Recognition of Ribonuclease VapC by a Nanobody

Target, ribonuclease VapC from unclassified Opitutaceae (possibly a single domain): MSYMPDTNALSAYMRGDHAGLRRRMQAAFPELCLSVIVLAEREFGVTKGTSESARLRLAELASLLPVEPWTREDAHHYAAIRHDLESKGQGIGPLDTLIAAQARRLGATLVTRNIREFGRVDGLQVVNWQD

Starting nanobody: QVQLVETGGGLVQPGGSLRLSCTASGFTDDFLFSTWYRQAPGKQRELVAVINASGNKSNYTDSVRGRFTISRDNTKNMVYLQMNSLKPEDTAVYYCNVLFDDSWGQGTQVTVSS

In silico complex, binder last:
């Protein structure tokens, strides 16, 4: 069982202002992994910002946690998820669809506060550690 | 409020060793990564080594891998950096951080010169 935080959850963890989220991520540390899509979004945030603390914390996380690459198999999950959701008029954002595909391919539980949108994805387990 | 004090720096010849210590007061150890950073003159502060709260997983920047060892003693709220096979390019002020915030100690100077 692995846990994959979405961009929002990872950002909240990096700020350090949510003790419950921090406790749960620490307890699950051996089972945490990082989506390369989430990492890309955080790298962009660090690049456009001026916070030394954010840059250093991202470096810490990226050095300790496995970063899961995007693969051909993820592309198959992506296409299936996108088709299913669009056919129902229930599409989610394009980056969120990539993250969902990766989490589903890995059998990882996605850590997110956006339970309503990610909950639309068949075969994806989700958990909210922020609320 | 966490207060950080780095000690153990000094002047050393190439190939020598130093052991840095980080003492924290006000420290909680529930959720902290403990890290060592360094800053050479004119450069950004950079990650050197990181260790998780339980002390069983660590990683290093490539330039120090195999030469430096980070460790922690949670009963004493101490984090250490054992530095072996020191090189002139390791010359910097070294800082620890045991919390996610922008507070920094004074650091400890490490100077490696022939």
């Amino acid at each position: 069982m692995s846990y994959m935080p979405d961009t929002n959850a990872l950002s909240a963890y990096m700020r350090g202002d949510h003790a419950g989220l921090r406790r749960r991520m620490q307890a699950a540390f051996p089972e945490l992994c990082l989506s390369v899509i989430v990492l890309a979004e955080r790298e962009f945030g660090v690049t456009k910002g001026t916070s030394e603390s954010a840059r250093l914390r991202l470096a810490e996380l990226a050095s300790l946690l496995p970063v899961e690459p995007w693969t051909r198999e993820d592309a198959h999950h992506y296409a299936a998820i996108r088709h299913d959701l669009e056919s129902k008029g229930q599409g989610i954002g394009p980056l969120d669809t990539l993250i969902a595909a990766q989490a589903r391919r890995l059998g990882a539980t996605l850590v997110t506060r956006n339970i309503r949108e990610f909950g639309r994805v068949d075969g994806l387990q989700v958990v909210n550690w922020q609320d | 409020q966490v207060q950080l004090v780095e000690t153990g720096g000094g002047l050393v010849q190439p190939g020598g060793s130093l052991r840095l210590s980080c003492t924290a007061s006000g420290f909680t150890d529930d959720f902290l990564f403990s890290t060592w950073y360094r800053q050479a003159p004119g450069k950004q502060r950079e990650l050197v080594a990181v260790i998780n709260a339980s002390g069983n997983k660590s990683n290093y920047t490539d330039s120090v891998r195999g030469r430096f060892t980070i460790s922690r003693d949670n009963t004493k709220n101490m984090v250490y950096l054992q530095m072996n096979s020191l090189k002139p390019e390791d010359t910097a002020v070294y800082y620890c951080n045991v919390l996610f915030d922008d507070s920094w100690g004074q650091g400890t100077q490490v100077t490696v010169s022939s």

The site is mostly helical, and residues are numbered sequentially along each chain, without an antibody numbering scheme. The target presents a nonpolar surface of Tyr13, Phe29, Leu56, Leu61 and Leu64, bordered by the charged Glu52, Arg55, Arg57 and Glu60. The starting nanobody meets it with all three CDR loops and with framework residues, including Tyr37, which hydrogen bonds to target Glu60, and Arg45, which forms a salt bridge with target Glu52.

Every structure and binding outcome here comes from computation, not experiment. Each trial mutates the incumbent, the best design so far, and is judged against it.

Trial 1. T35V alters binder Thr35 in CDR1, which packs against target Glu60 and hydrogen bonds to it. Predicted affinity decreases sharply. The variant cannot be placed on the target with confidence. Valine has nearly the shape of threonine, so the likely cost is a methyl group where a hydroxyl had accompanied the carboxylate.

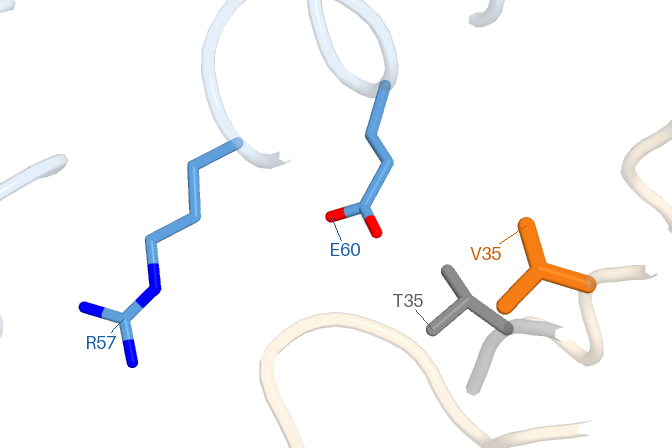
T35V beside target Arg57 and Glu60, with the old side chain gray, the new one orange and target residues blue. These views use one predicted model apiece and draw its polar contacts as dashes; the description keeps to bonds found in a majority of the models.

Trial 2. F33Y+F100R replaces two binder rings: Phe33 in CDR1 lies on target Phe29, Leu61 and Leu64, and Phe100 in CDR3 on Tyr13 and Arg57. The pair is computed to be unfavorable. Tyr33 exchanges target Phe29 for Glu60, while Arg100 rests on Gly16, near the like charge of Arg22. Binder Arg45 also loses its salt bridge and backbone hydrogen bond. Repulsion and disturbed packing are both plausible causes.

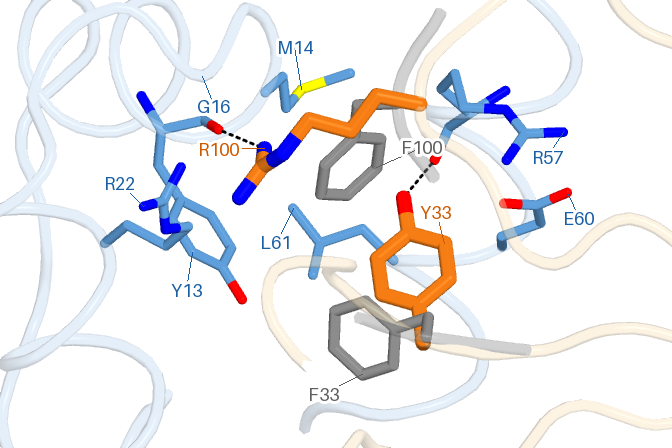
F33Y+F100R with target Tyr13, Met14, Gly16, Arg22, Arg57, Glu60 and Leu61.

Trial 3. V50L+F100R combines the same replacement of Phe100 with a larger side chain at binder Val50, a CDR2 residue touching target Glu60 and Leu64. Predicted binding is essentially unchanged. Leu50 keeps both contacts, Arg100 again approaches target Arg22, and binder Lys57 and Asn59 lose some packing. Either the arginine costs little or the leucine offsets it, so the preceding loss cannot simply be assigned to F100R.

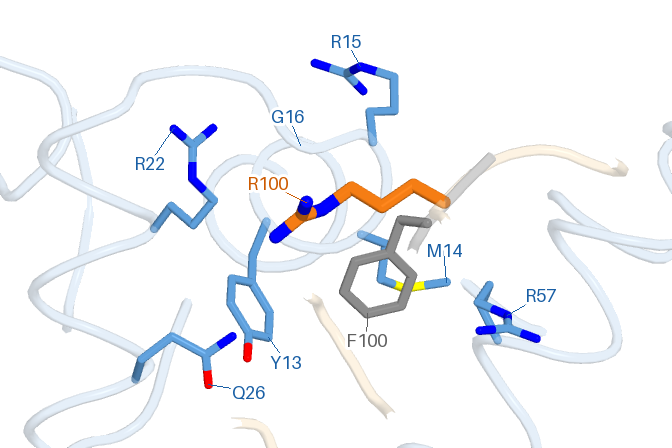
F100R with target Tyr13, Met14, Arg15, Gly16, Arg22, Gln26 and Arg57.

Trial 4. T35Y returns to binder Thr35, the hydrogen-bond partner of target Glu60. The mutation is predicted to impair binding severely, and no reliable pose emerges. Tyrosine offers a hydroxyl, but at the far end of a bulky ring. Taken with T35V, this suggests that the position needs to be both small and polar.

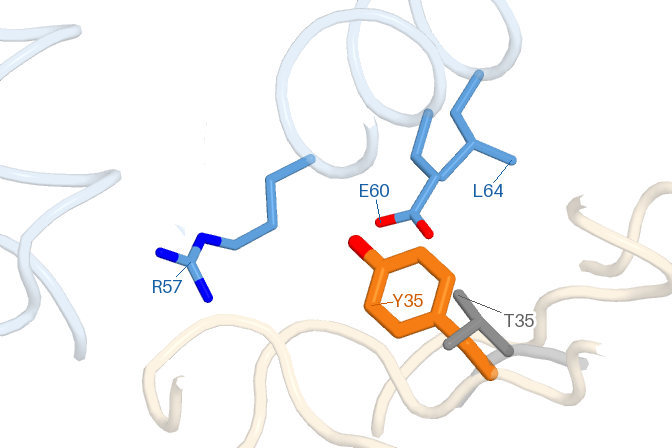
T35Y with target Arg57, Glu60 and Leu64.

Trial 5. N59S shortens binder Asn59 in CDR2, which rests on target Ser63 and hydrogen bonds to its backbone. The variant is far inferior by the score, with no dependable binding geometry. Serine is also polar, but it probably cannot span the distance that the asparagine amide covers.

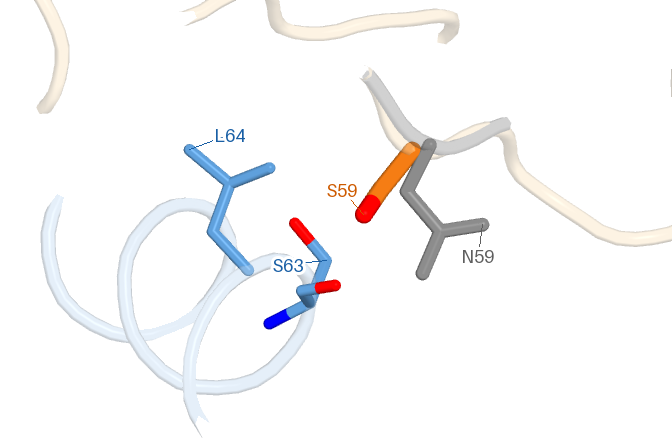
N59S, laid onto the earlier design's pose, with target Ser63 and Leu64.

Trial 6. F33I+S58G removes the binder ring that covers target Phe29, Leu61 and Leu64, along with a CDR2 serine that grazes Leu64. Predicted binding is weaker. The pose shifts, leaving Ile33 on target Phe29 alone and Gly58 without steady contact. Binder Phe100 gains target Met14 and Leu61, but Thr35 and Lys57 lose their hydrogen bonds to Glu60 and the Leu64 backbone. Isoleucine may lack the reach, or glycine may loosen the loop.

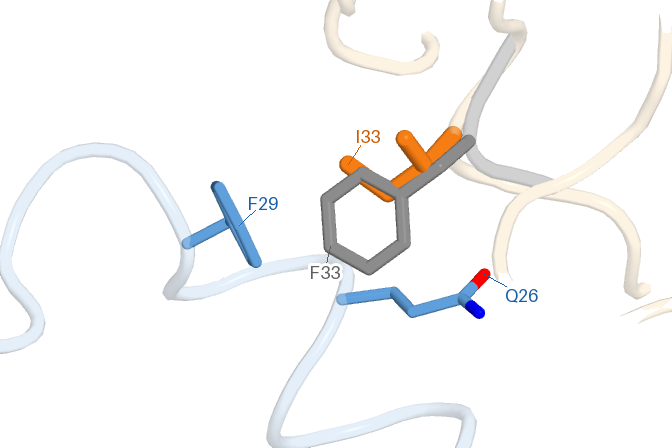
F33I with target Gln26 and Phe29, the old binder laid onto the new pose.

Trial 7. L32G+L99F changes two binder leucines. Leu32 in CDR1 has no steady contact, and Leu99 in CDR3 makes only a backbone hydrogen bond to target Arg57. Predicted affinity increases, and the variant becomes the incumbent. Phe99 keeps that bond and packs against target Tyr13, Arg57, Glu60 and Leu61, although binder Phe100 leaves Arg57 and Leu47 leaves Glu60. Gly32 merely brushes target Gln26. The ring plausibly fills space that leucine left open, but the glycine may contribute too.

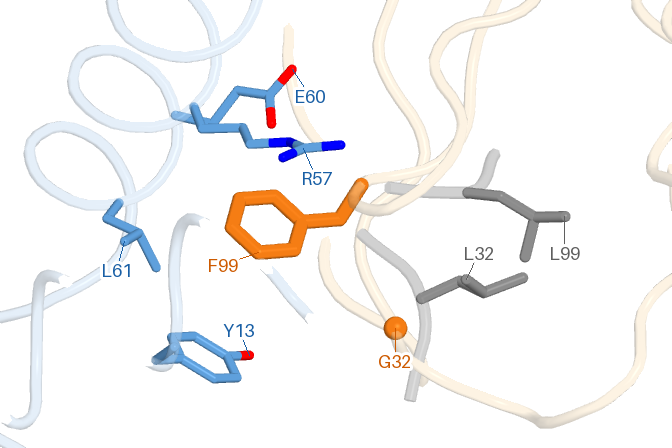
L99F+L32G with target Tyr13, Arg57, Glu60 and Leu61, the old binder laid onto the new pose.

Trial 8. D29F+F31E acts on the edge of CDR1, where binder Asp29 has no regular partner and Phe31 scarcely reaches target Gln26. The result is inferior by the score. The new phenylalanine finds no steady contact, and Glu31 makes a backbone hydrogen bond with Gln26. Binder Asn52 gains packing on the target's Phe29, but Lys57 loses its hold on Leu64. That loss may outweigh the gains.

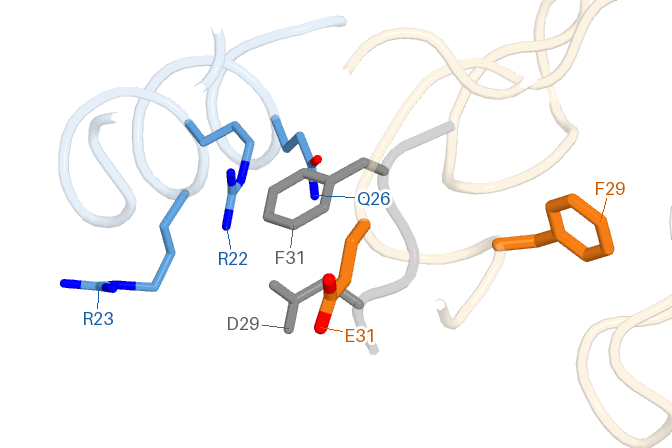
F31E+D29F with target Arg22, Arg23 and Gln26.

Trial 9. D101N neutralizes binder Asp101 in CDR3, which is in marginal contact with target Arg57. The mutation is computed to be favorable and is carried forward. Asn101 is just as peripheral, and the one gain is renewed packing of binder Leu47 on target Glu60. The contacts do not explain why removing a negative charge near an arginine should help.

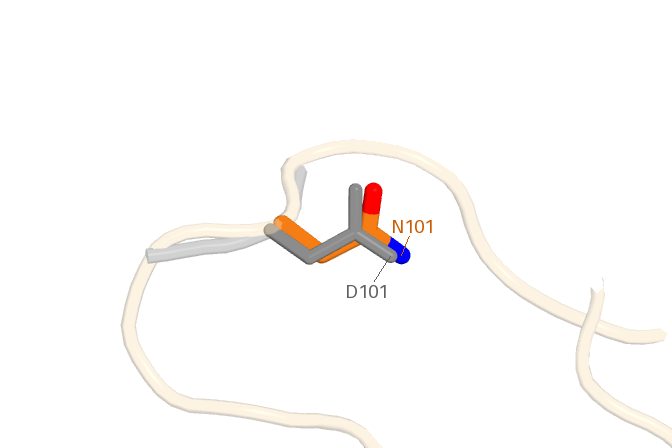
D101N, with no target residue close enough to be drawn.

Trial 10. D30K+A53G reverses the charge of binder Asp30, which skims target Gln26, and trims Ala53, a CDR2 residue with no steady contact. The pair is computed to be neutral, and the incumbent stays. Neither new residue engages the target consistently, though binder Phe33 adds packing on Glu60. Both positions seem to matter little in this design.

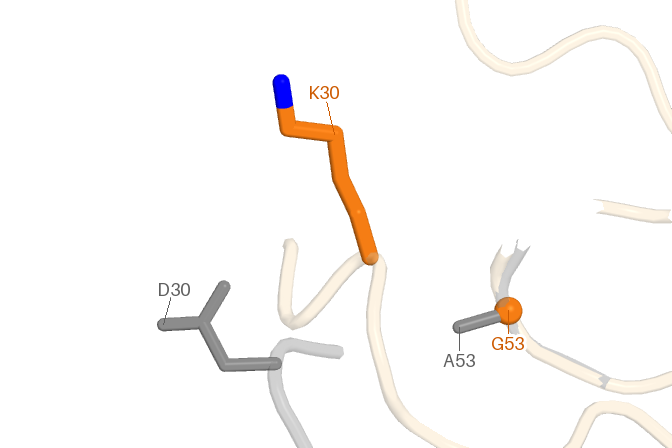
D30K+A53G, with the old binder laid onto the new pose and no target residue near enough to draw.

Trial 11. F33M+F100L replaces two binder rings with flexible or branched nonpolar chains. Phe33 covers target Phe29, Leu61 and Leu64, while Phe100 now packs on Tyr13, Gly16 and Arg22 and makes a backbone hydrogen bond to Arg57. The pair is predicted to improve binding, and both mutations join the incumbent. Met33 retains the old contacts and adds target Glu60. Leu100 gives up Tyr13, keeps the rest and gains packing on Met14 and Arg57. Both may fit the surface more closely than rigid rings, though their shares cannot be separated.

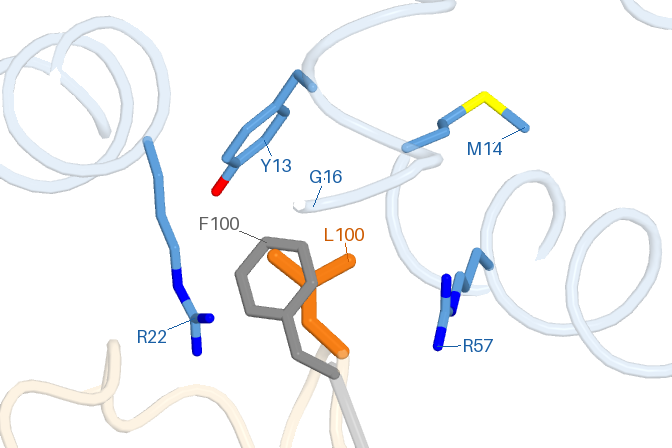
F100L with target Tyr13, Met14, Gly16, Arg22 and Arg57.

Trial 12. F99M+N101F takes the ring from binder position 99, where it meets target Tyr13, Arg57, Glu60 and Leu61, and puts one at 101, on the fringe of Arg57. Predicted binding is much weaker. Met99 only grazes target Arg22, and Phe101 remains peripheral. Binder Leu100 loses Met14 and Gly16, and Asp102 loses a salt bridge to Arg57. A hydrogen bond from binder Thr35 to Glu60, which the incumbent lacks, returns. The ring at 99 may therefore help to seat the whole loop.

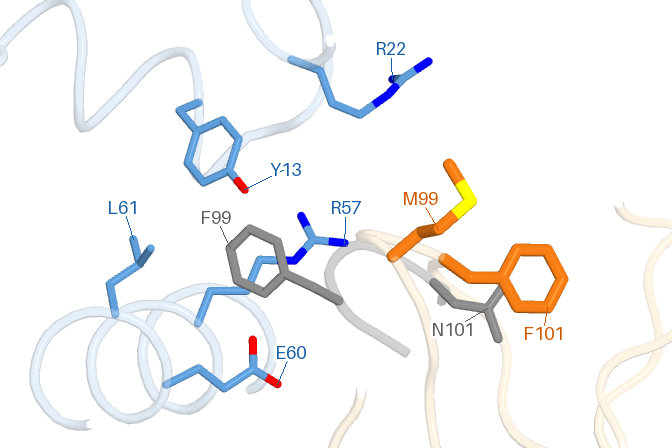
F99M+N101F with target Tyr13, Arg22, Arg57, Glu60 and Leu61.

Trial 13. V50H puts an imidazole in place of binder Val50, which now packs only on target Leu64. This mutation is computed to be strongly unfavorable. His50 keeps Leu64, packs on Ser63 and hydrogen bonds to it, but binder Tyr37 loses packing on Glu60, and Leu100 on Met14. Since leucine was tolerated in an earlier pair, the polarity or rigid shape of histidine is a likelier problem than size alone.

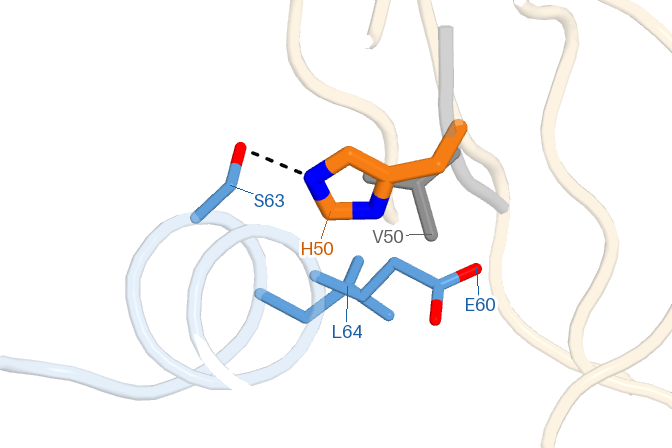
V50H with target Glu60, Ser63 and Leu64.

Trial 14. N52V+F99S changes binder Asn52, a CDR2 residue just within reach of target Leu64, and Phe99, the ring against Tyr13, Arg57, Glu60 and Leu61. Predicted affinity decreases. Val52 packs on target Phe29 and Leu64, but Ser99 only brushes Arg22 and Gln26. Binder Leu100 moves from Met14 and Gly16 onto Tyr13. The valine's new packing apparently cannot repay the loss of the ring.

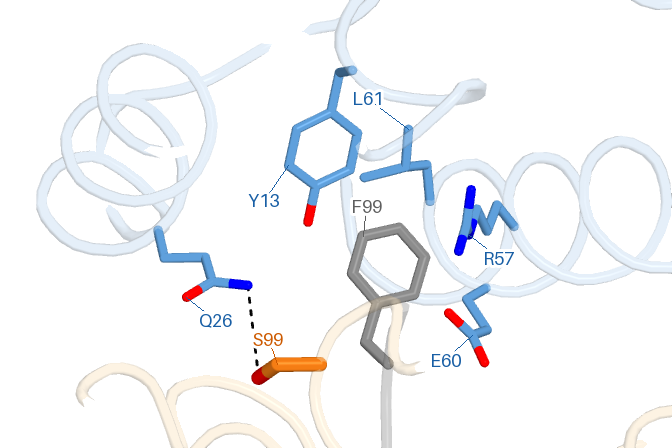
F99S with target Tyr13, Gln26, Arg57, Glu60 and Leu61.

Trial 15. F31Q+V50K makes two nonpolar binder residues polar: Phe31, lightly touching target Gln26, and Val50, packed on Leu64. The pair is predicted to impair binding greatly, and the pose becomes uncertain. Burying a lysine against leucine would be costly, even with target Glu60 nearby, and would agree with the V50H result. A contribution from F31Q remains possible.

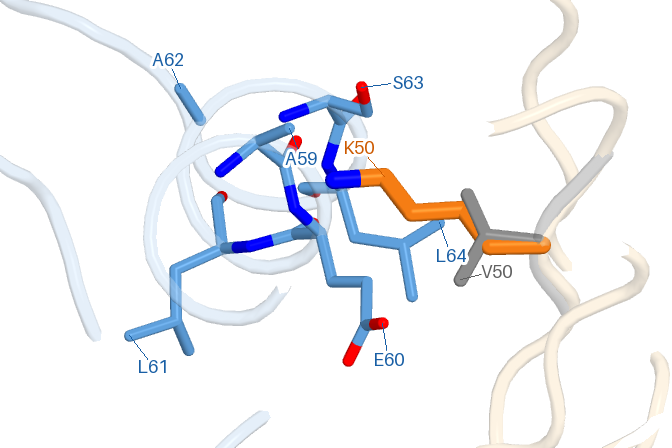
V50K, laid onto the earlier design's pose, with target Ala59, Glu60, Leu61, Ala62, Ser63 and Leu64.

Trial 16. F99D+L100F alters adjacent CDR3 residues. Binder Phe99 contacts target Tyr13, Arg57, Glu60 and Leu61, and Leu100 contacts Met14, Gly16, Arg22 and Arg57. Predicted affinity falls steeply. Asp99 abandons the ring's site and hydrogen bonds to target Gln26. Phe100 packs on Tyr13, Met14, Arg57 and Leu61 and keeps the backbone bond, while binder Met33 loses target Phe29. A carboxylate probably suits neither the nonpolar surface nor Glu60, and a ring one position along does not appear to compensate.

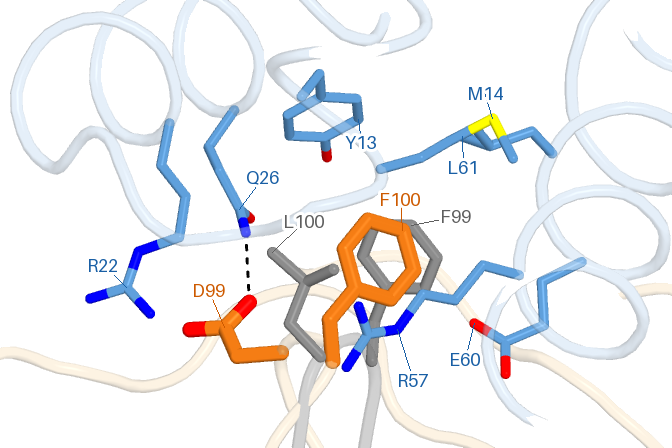
L100F+F99D with target Tyr13, Met14, Arg22, Gln26, Arg57, Glu60 and Leu61.

Trial 17. S58M+L100M places methionine at binder Ser58, at the margin of target Leu64, and at Leu100, which lies on Met14, Gly16, Arg22 and Arg57. The variant is inferior by the score. Met58 remains marginal, and Met100 trades target Met14 for Tyr13. At target Glu60, binder Thr35 regains its hydrogen bond while Tyr37 loses packing. Leucine's branch may fit better near Met14, but neither mutation is tested alone.

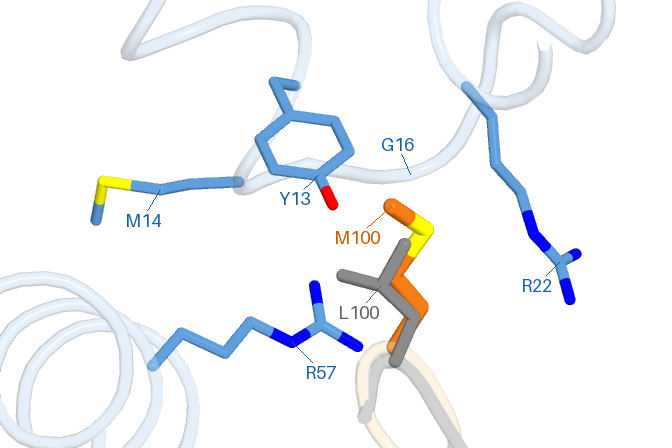
L100M with target Tyr13, Met14, Gly16, Arg22 and Arg57.

The best design overall is the one from trial 11, carrying L32G+F33M+L99F+F100L+D101N. Its modelled interface is confident, and its predicted binding is far stronger than that of the starting nanobody.

Final nanobody: QVQLVETGGGLVQPGGSLRLSCTASGFTDDFGMSTWYRQAPGKQRELVAVINASGNKSNYTDSVRGRFTISRDNTKNMVYLQMNSLKPEDTAVYYCNVFLNDSWGQGTQVTVSS

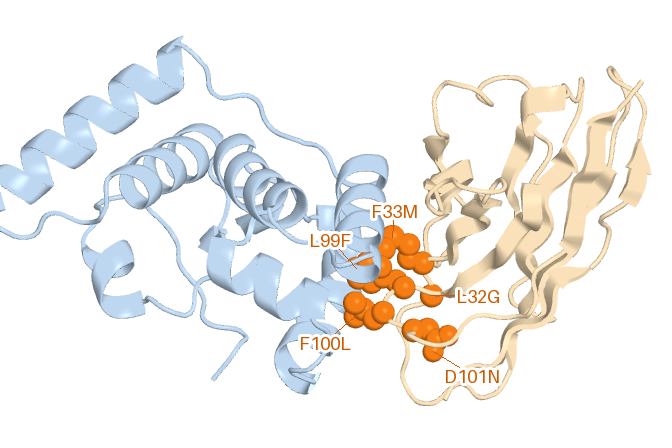
The final complex, with the target pale blue, the binder pale orange and side chains that differ from the start as orange spheres.

The predictions favor a binder that covers this target's nonpolar surface with well-fitted side chains. They favor phenylalanine at binder position 99, against target Tyr13, Arg57, Glu60 and Leu61; leucine at 100, reaching Met14; and methionine at 33, spanning Phe29, Leu61 and Leu64. All of that evidence comes from paired mutations. Position 50 appears to need a modest aliphatic residue on target Leu64, and at 101 asparagine is preferred to aspartate.

Around this packing, the predictions favor keeping binder Thr35 beside target Glu60, although its hydrogen bond is absent from the final model, and Asn59 within reach of the Ser63 backbone. The final model also has binder Tyr37 bonded to Glu60, Lys57 bonded to the Leu64 backbone and Trp104 packed on Leu56. Salt bridges join binder Arg45, Asp102 and Asp30 to target Glu52, Arg57 and Arg22, respectively, though Asp30 was replaceable in an earlier design.

The changes to avoid, on these predictions, are a nonpolar or bulky residue at binder position 35, a shorter one at 59, a polar or charged one at 50, and loss of the ring at 99. A new hydrogen bond is not expected to help when it comes at the expense of the surrounding packing.